# Minibinder variants against a CENP-V/GFA domain protein

The target was a CENP-V/GFA domain-containing protein from Alphaproteobacteria.

Target sequence: MKGHCHCGAVRWQSDGKVAWSCYCHCADCRRNCAAPVTAFFGLPHESVTWSGDAPRIYRSTDRVERLFCGTCGTQMAYRNADDRVNIHLYTATLEDPSALPPRFHVFHTARLPWLDLQDDLPRFDRTAG

Starting minibinder: NDLDMKKEAYLMFFTFHLMRKGEGMTEEEAREMFFEEAKITPENPLYEALTAEMKEVYKALKQ

Predicted starting complex, target first:
Amino acid sequence: MKGHCHCGAVRWQSDGKVAWSCYCHCADCRRNCAAPVTAFFGLPHESVTWSGDAPRIYRSTDRVERLFCGTCGTQMAYRNADDRVNIHLYTATLEDPSALPPRFHVFHTARLPWLDLQDDLPRFDRTAG
Amino acid sequence: NDLDMKKEAYLMFFTFHLMRKGEGMTEEEAREMFFEEAKITPENPLYEALTAEMKEVYKALKQ
Repeated sequence: MKGHCHCGAVRWQSDGKVAWSCYCHCADCRRNCAAPVTAFFGLPHESVTWSGDAPRIYRSTDRVERLFCGTCGTQMAYRNADDRVNIHLYTATLEDPSALPPRFHVFHTARLPWLDLQDDLPRFDRTAG
Repeated sequence: NDLDMKKEAYLMFFTFHLMRKGEGMTEEEAREMFFEEAKITPENPLYEALTAEMKEVYKALKQ
């Protein structure tokens, strides 16, 4: 699978197995992407190859890095130093986002009250259950 | 199917659980704590599958 930013300067590819694919309603993802909801998926860190321009890094905490295109600003990825297995990519950066639909919602109680997605996918707050 | 999607979510949350609380724990200790917090009991149709797959998640994070 392959993806890129809006301008095409930052690109990624991977042959890794997708660990999970979901909608995120949390305020951090909403602010970071300037969107009412985001979608992301997990890939093994070592499976992701970056090409073109290197993504720029915003360290939002001591543990969290947010990768973006320095030319067009597209939010590309999230990585947490405590997650030694997976990096998260934003689904909208895929060349074909329709090929990797979200399979559940997380942080659903943080959703904007005017956003009502009409699917039968499982909905979670911060943990399963 | 719905159960398959729930299993995927539980495995993601277990990964996050290990990141926050897993240091110094065995696989069994970490999984049992997660099951208690998430209220996953033997009656849950995913109990056996989660028990097996969480062992693989634990191994991957501890390598």

All structures and binding outcomes here were predicted by computer, and none was measured.

## Helix 1 beside target R103, P122 and F124

Round 1 combined M5Y and E8M in the binder's first helix. M5 lay against target R103, L121 and P122. E8 rested on target W20 and F104, formed a salt bridge with R103 and hydrogen-bonded to the S21 backbone. The variant was predicted to bind less strongly than the starting design, which remained the parent. It could not be placed reliably on the target, though methionine would necessarily give up the salt bridge.

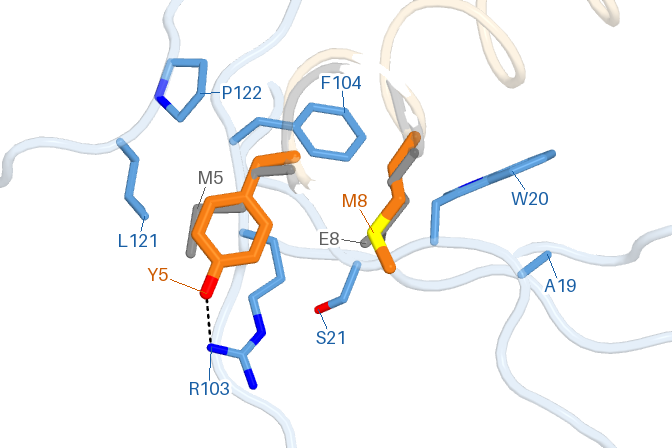
M5Y and E8M near target W20, R103 and P122, with old side chains gray, new ones orange and target residues blue. The close-ups each come from a single predicted structure, whose polar contacts are dashed; the text counts only contacts that most of the models share.

Round 2 tried D2L at the start of helix 1, where the aspartate only grazed target P122. Against the target, D2L made for a far better predicted binder, and it became the parent. Leucine settled onto that proline, whose nonpolar ring probably suited it better than a carboxylate. Elsewhere, binder F16 reached target T127, while binder L61 lost a backbone hydrogen bond to target R84.

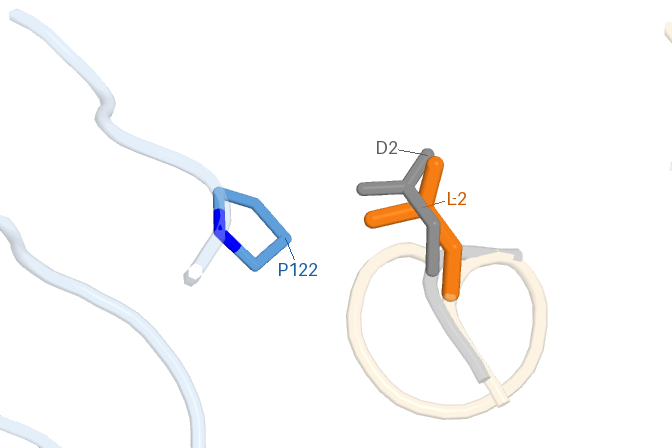
D2L beside target P122.

Round 3 paired E8S with F13Y. E8 still bridged to target R103, and F13 sat against target V106, F124, T127 and A128. The computed verdict was that the pair strongly destabilized binding, so it was dropped. No trustworthy pose emerged, leaving both the lost charge and the added tyrosine hydroxyl as possible causes.

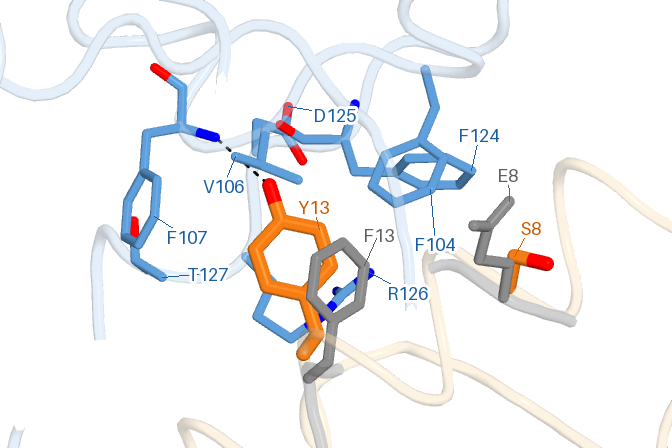
E8S and F13Y with target F104, V106, F124 and T127.

Round 4 made M5S and F13L, replacing the methionine on target R103, L121 and P122 and the ring on target V106, F124, T127 and A128. Taken together, the edits appeared to favor binding in the prediction, and both entered the parent. S5 stayed against target R103 and P122 and hydrogen-bonded to the R103 backbone, a plausible gain from a small polar side chain. L13 kept the loop contacts but no longer reached target V106. This round alone could not divide the credit.

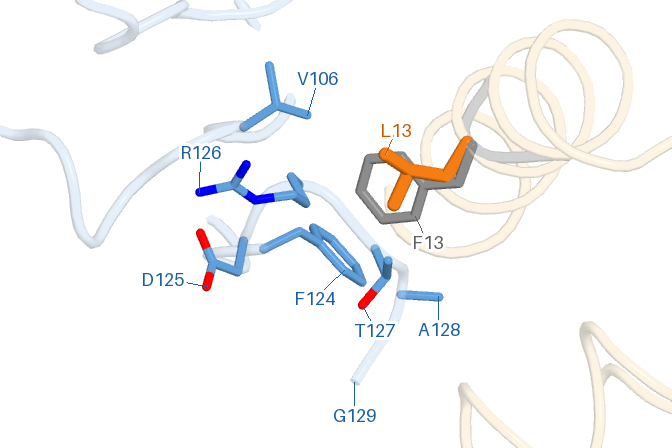
F13L among target V106, F124, T127 and A128.

## The strand surface at target W20 and F104

Round 5 combined D4N and E8K. D4 merely brushed target R103, the salt-bridge partner of E8. The variant was predicted to bind far less strongly and was set aside. There was no dependable pose to inspect, but lysine would be expected to turn attraction to that arginine into repulsion.

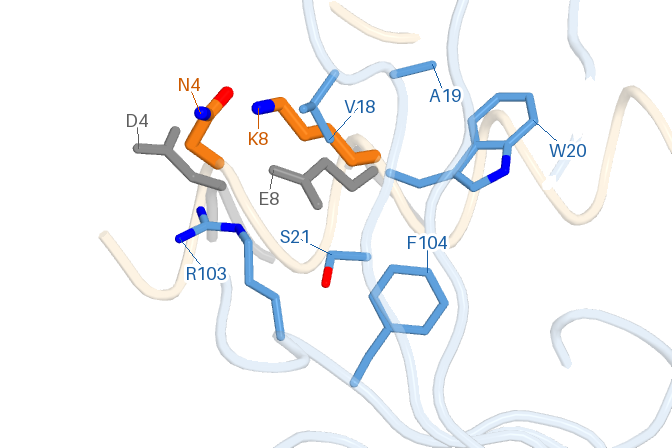
D4N and E8K, laid onto the parent's pose, near target W20, R103 and F104.

Round 6 tried E8L with Q63E. E8 lay across target W20, R103 and F104, while the binder's terminal Q63 hardly met target R84. The pair made for a worse predicted binder, and the parent stayed. L8 only skimmed target A19, W20 and F104, and E63 remained marginal. Leucine apparently replaced neither the glutamate's charge nor its packing. Binder R20 also came near the like charge of target R126.

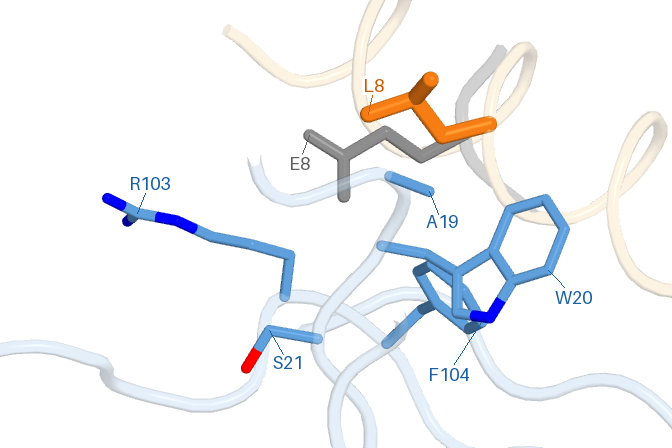
E8L near target A19, W20, R103 and F104.

Round 7 joined E8M, again at the salt bridge, to M12Y. M12 had nestled among target strand residues W20, C22, F40, F104 and V106. The prediction judged the combination destabilizing for binding, and neither edit was kept. M8 retained the glutamate's neighbors without the ion pair, while Y12 traded target C22 for H88. Either the missing charge or a rigid ring fitting this hydrophobic patch less well could have been responsible.

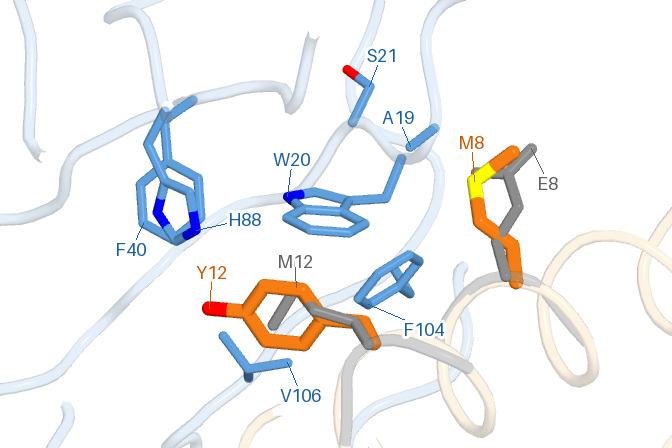
E8M and M12Y against target W20, F40, H88, F104 and V106.

## Along the target's C-terminal loop

Round 8 combined A9G and L13F. A9 touched target F104 and F124, and L13 touched target F124, T127 and A128. As a pair, the edits appeared to disfavor modelled binding and were dropped. Glycine scarcely reached either aromatic ring, F13 gained target V106 and R126 but left A128, and binder L2 came off target P122. Lost packing may have contributed, though the two edits could not be separated here.

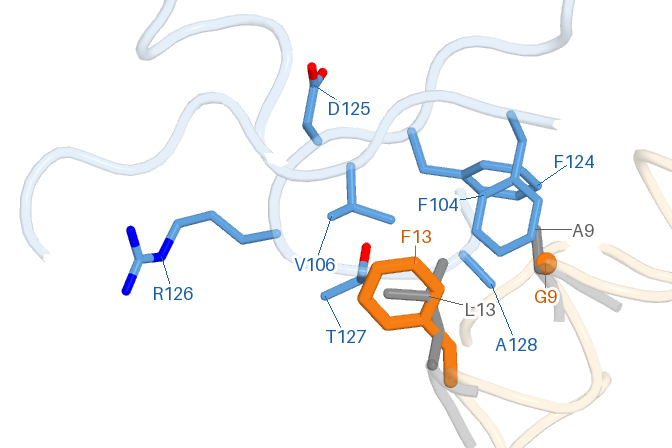
A9G and L13F with target F104, V106, F124 and R126.

Round 9 made S5W and, in helix 2, A38Y. S5 had bonded to the backbone of target R103, and A38 had leaned on target A128. This variant was expected to bind less strongly, so the parent stood. W5 touched target R103 and L121 without the hydrogen bond, Y38 only grazed target D125, and binder F34 lost target A128. Large rings probably fitted poorly at one or both sites.

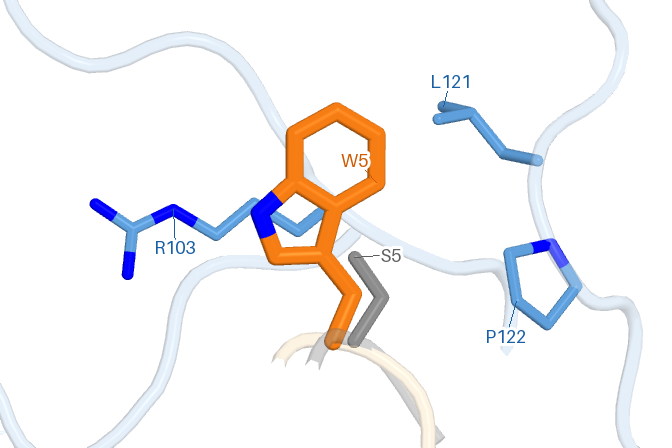
S5W beside target R103, L121 and P122.

Round 10 tested L13F alone, replacing the leucine on target F124, T127 and A128. Against the target, L13F made for a worse computed binder, and leucine stayed. Phenylalanine added target V106 and R126, but binder Y10 lost target F124 and binder F34 lost target A128. The larger ring may have made its own contacts at its neighbors' expense. The result also suggested that F13L had contributed in round 4.

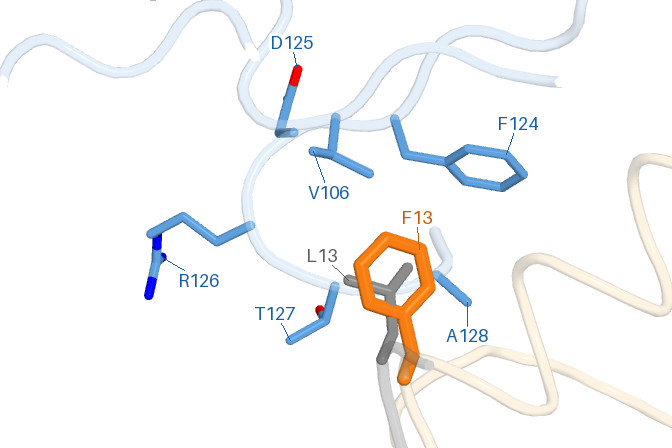
L13F among target V106, F124, R126, T127 and A128.

## The target's D82 to V85 loop and nearby strands

Round 11 introduced M19G farther along helix 1, where methionine lay over target N80, D82 and D83. The edit was predicted to be destabilizing for binding and was not kept. G19 made only glancing contact with target R63 and D82. Binder T15 closed in on target D83 and V85, but that apparently did not offset the missing side chain or glycine's tendency to loosen helices.

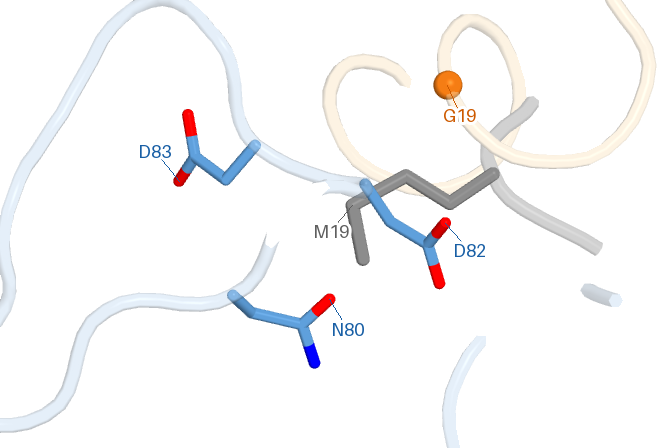
M19G beside target N80, D82 and D83.

Round 12 tried L61W in helix 3, where leucine rested on target D83 and V85. Taken on its own, L61W appeared to disfavor predicted binding, leaving the parent unchanged. W61 hydrogen-bonded to the target D82 backbone and, through its own backbone, to target R84, which also gained a salt bridge from binder E23. These gains did not explain the result, although losing leucine's nonpolar contact with target V85 might have mattered.

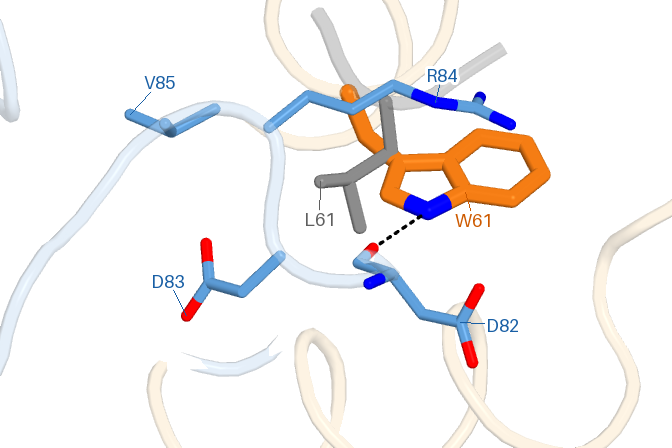
L61W with target D82, D83, R84 and V85.

Round 13 paired S5E with M19K. S5 had bonded to the target R103 backbone, and M19 had covered target N80, D82 and D83. The variant was predicted to bind far less strongly and was discarded. K19 kept those neighbors and even formed a salt bridge with target D83, while E5 lost serine's hydrogen bond. That loss, or the cost of stripping water from the new charges, may have outweighed the ion pair.

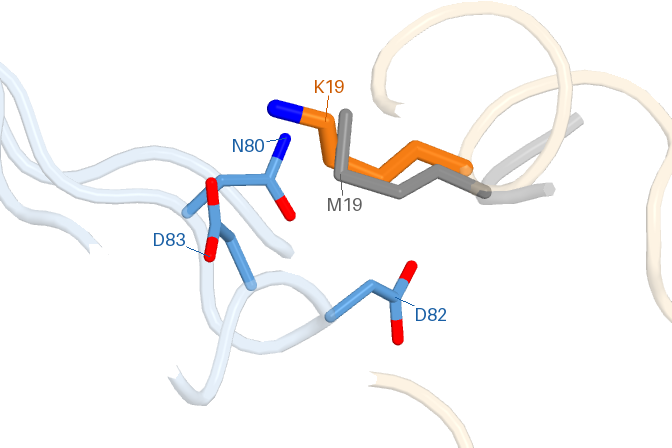
M19K beside target N80, D82 and D83.

Round 14 combined A9G with T15H. A9 sat on target F104 and F124, whereas T15 only brushed target W20 and D83. The pair made for a better predicted binder and became the parent. H15 lay against target W20, D83 and V85 and hydrogen-bonded to D83, and binder E8 regained its bond to the target S21 backbone. G9 made little contact. Histidine, offering both a flat ring and polar nitrogens, seemed the likelier contributor, but neither edit was tested alone.

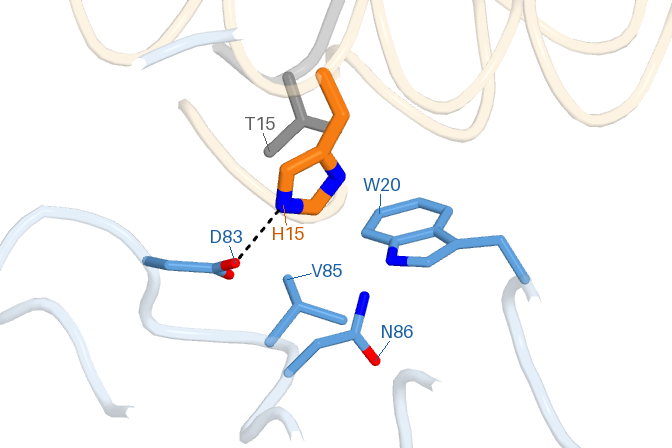
T15H among target W20, D83, V85 and N86.

Round 15 made M19N, shortening the side chain that spanned target N80, D82 and D83. The computed effect on binding was strongly destabilizing, so methionine stayed. N19 no longer reached target N80, binder H15 lost its packing against target D83, and binder R20 approached the like-charged target R126. A short polar amide was probably a poor substitute for a long nonpolar chain.

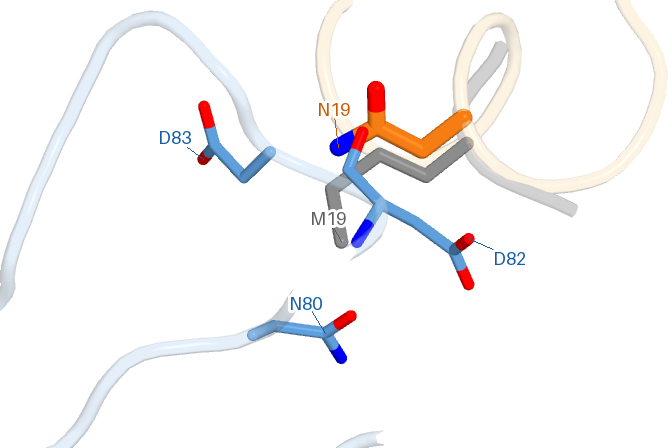
M19N near target N80, D82 and D83.

Round 16 combined M12I and L61I. M12 occupied the patch of target W20, C22, F40, F104 and V106, while L61 touched target V85 and made a backbone hydrogen bond to target R84. Together, the edits appeared to disfavor binding strongly in the prediction, and both were dropped. The complex could not be modelled with confidence. Isoleucine branches close to the backbone, which may have hurt the fit or the helix at either site.

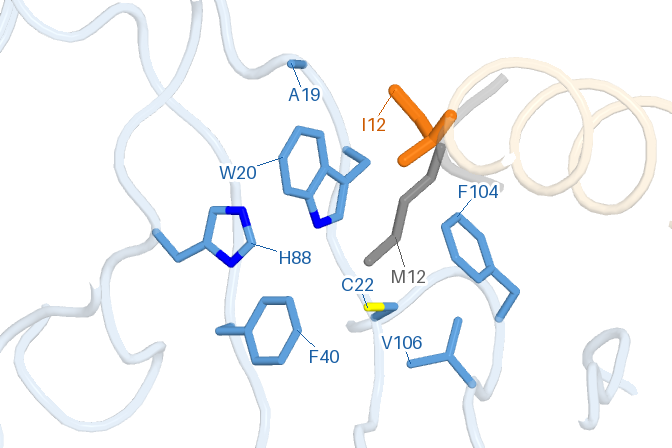
M12I with target W20, C22, F40, F104 and V106.

Round 17 tried M19Y at the methionine on target N80, D82 and D83. The variant was predicted to bind less strongly, and the parent held. Y19 kept those contacts and hydrogen-bonded to target D83, but binder H15 lost its own bond there and its packing on target D83 and V85. The two rings probably competed for the same part of the loop.

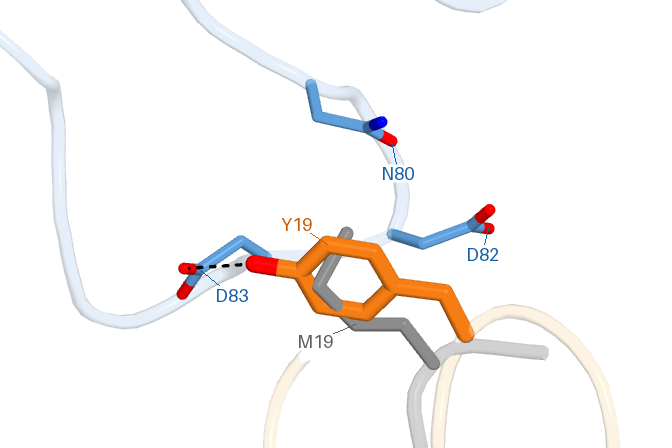
M19Y beside target N80, D82 and D83.

## The whole interface

The best design was the round 14 variant, carrying D2L, M5S, A9G, F13L and T15H. It had a confidently modelled interface and was predicted to bind far better than the start.

Final sequence: NLLDSKKEGYLMLFHFHLMRKGEGMTEEEAREMFFEEAKITPENPLYEALTAEMKEVYKALKQ

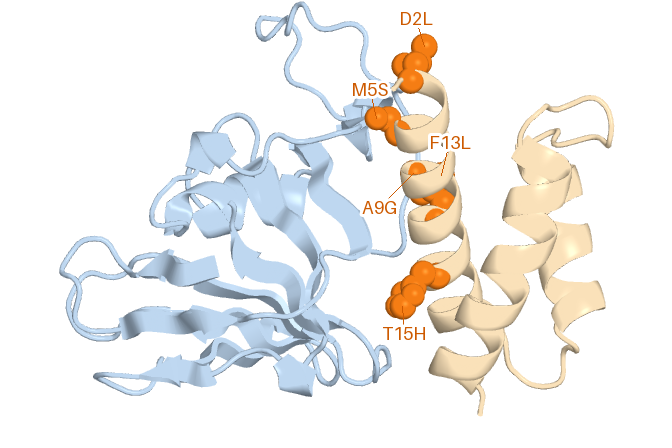
The final complex, with the target pale blue, the binder pale orange and side chains that differ from the start as orange spheres.

The predictions favored an interface carried by helix 1, with a flexible, nonpolar M12 on the target's aromatic strand patch and an acidic E8 paired with target R103. Every variant replacing either fared worse, although each also carried another edit. They also favored leucine at binder position 2 against target P122, leucine over phenylalanine at 13 beside target F124, and methionine at 19 across target N80, D82 and D83. A small hydrogen-bonding S5 and an H15 reaching target D83 were supported only by paired edits.

The substitutions to avoid, by these predictions, were glycine, asparagine or tyrosine at binder position 19, tryptophan in place of the L61 that met target V85, and, less certainly, lysine at 19 and bulky or acidic residues at 5. Extra contacts alone were a poor guide, since several variants gained them while displacing existing ones and were predicted to bind worse.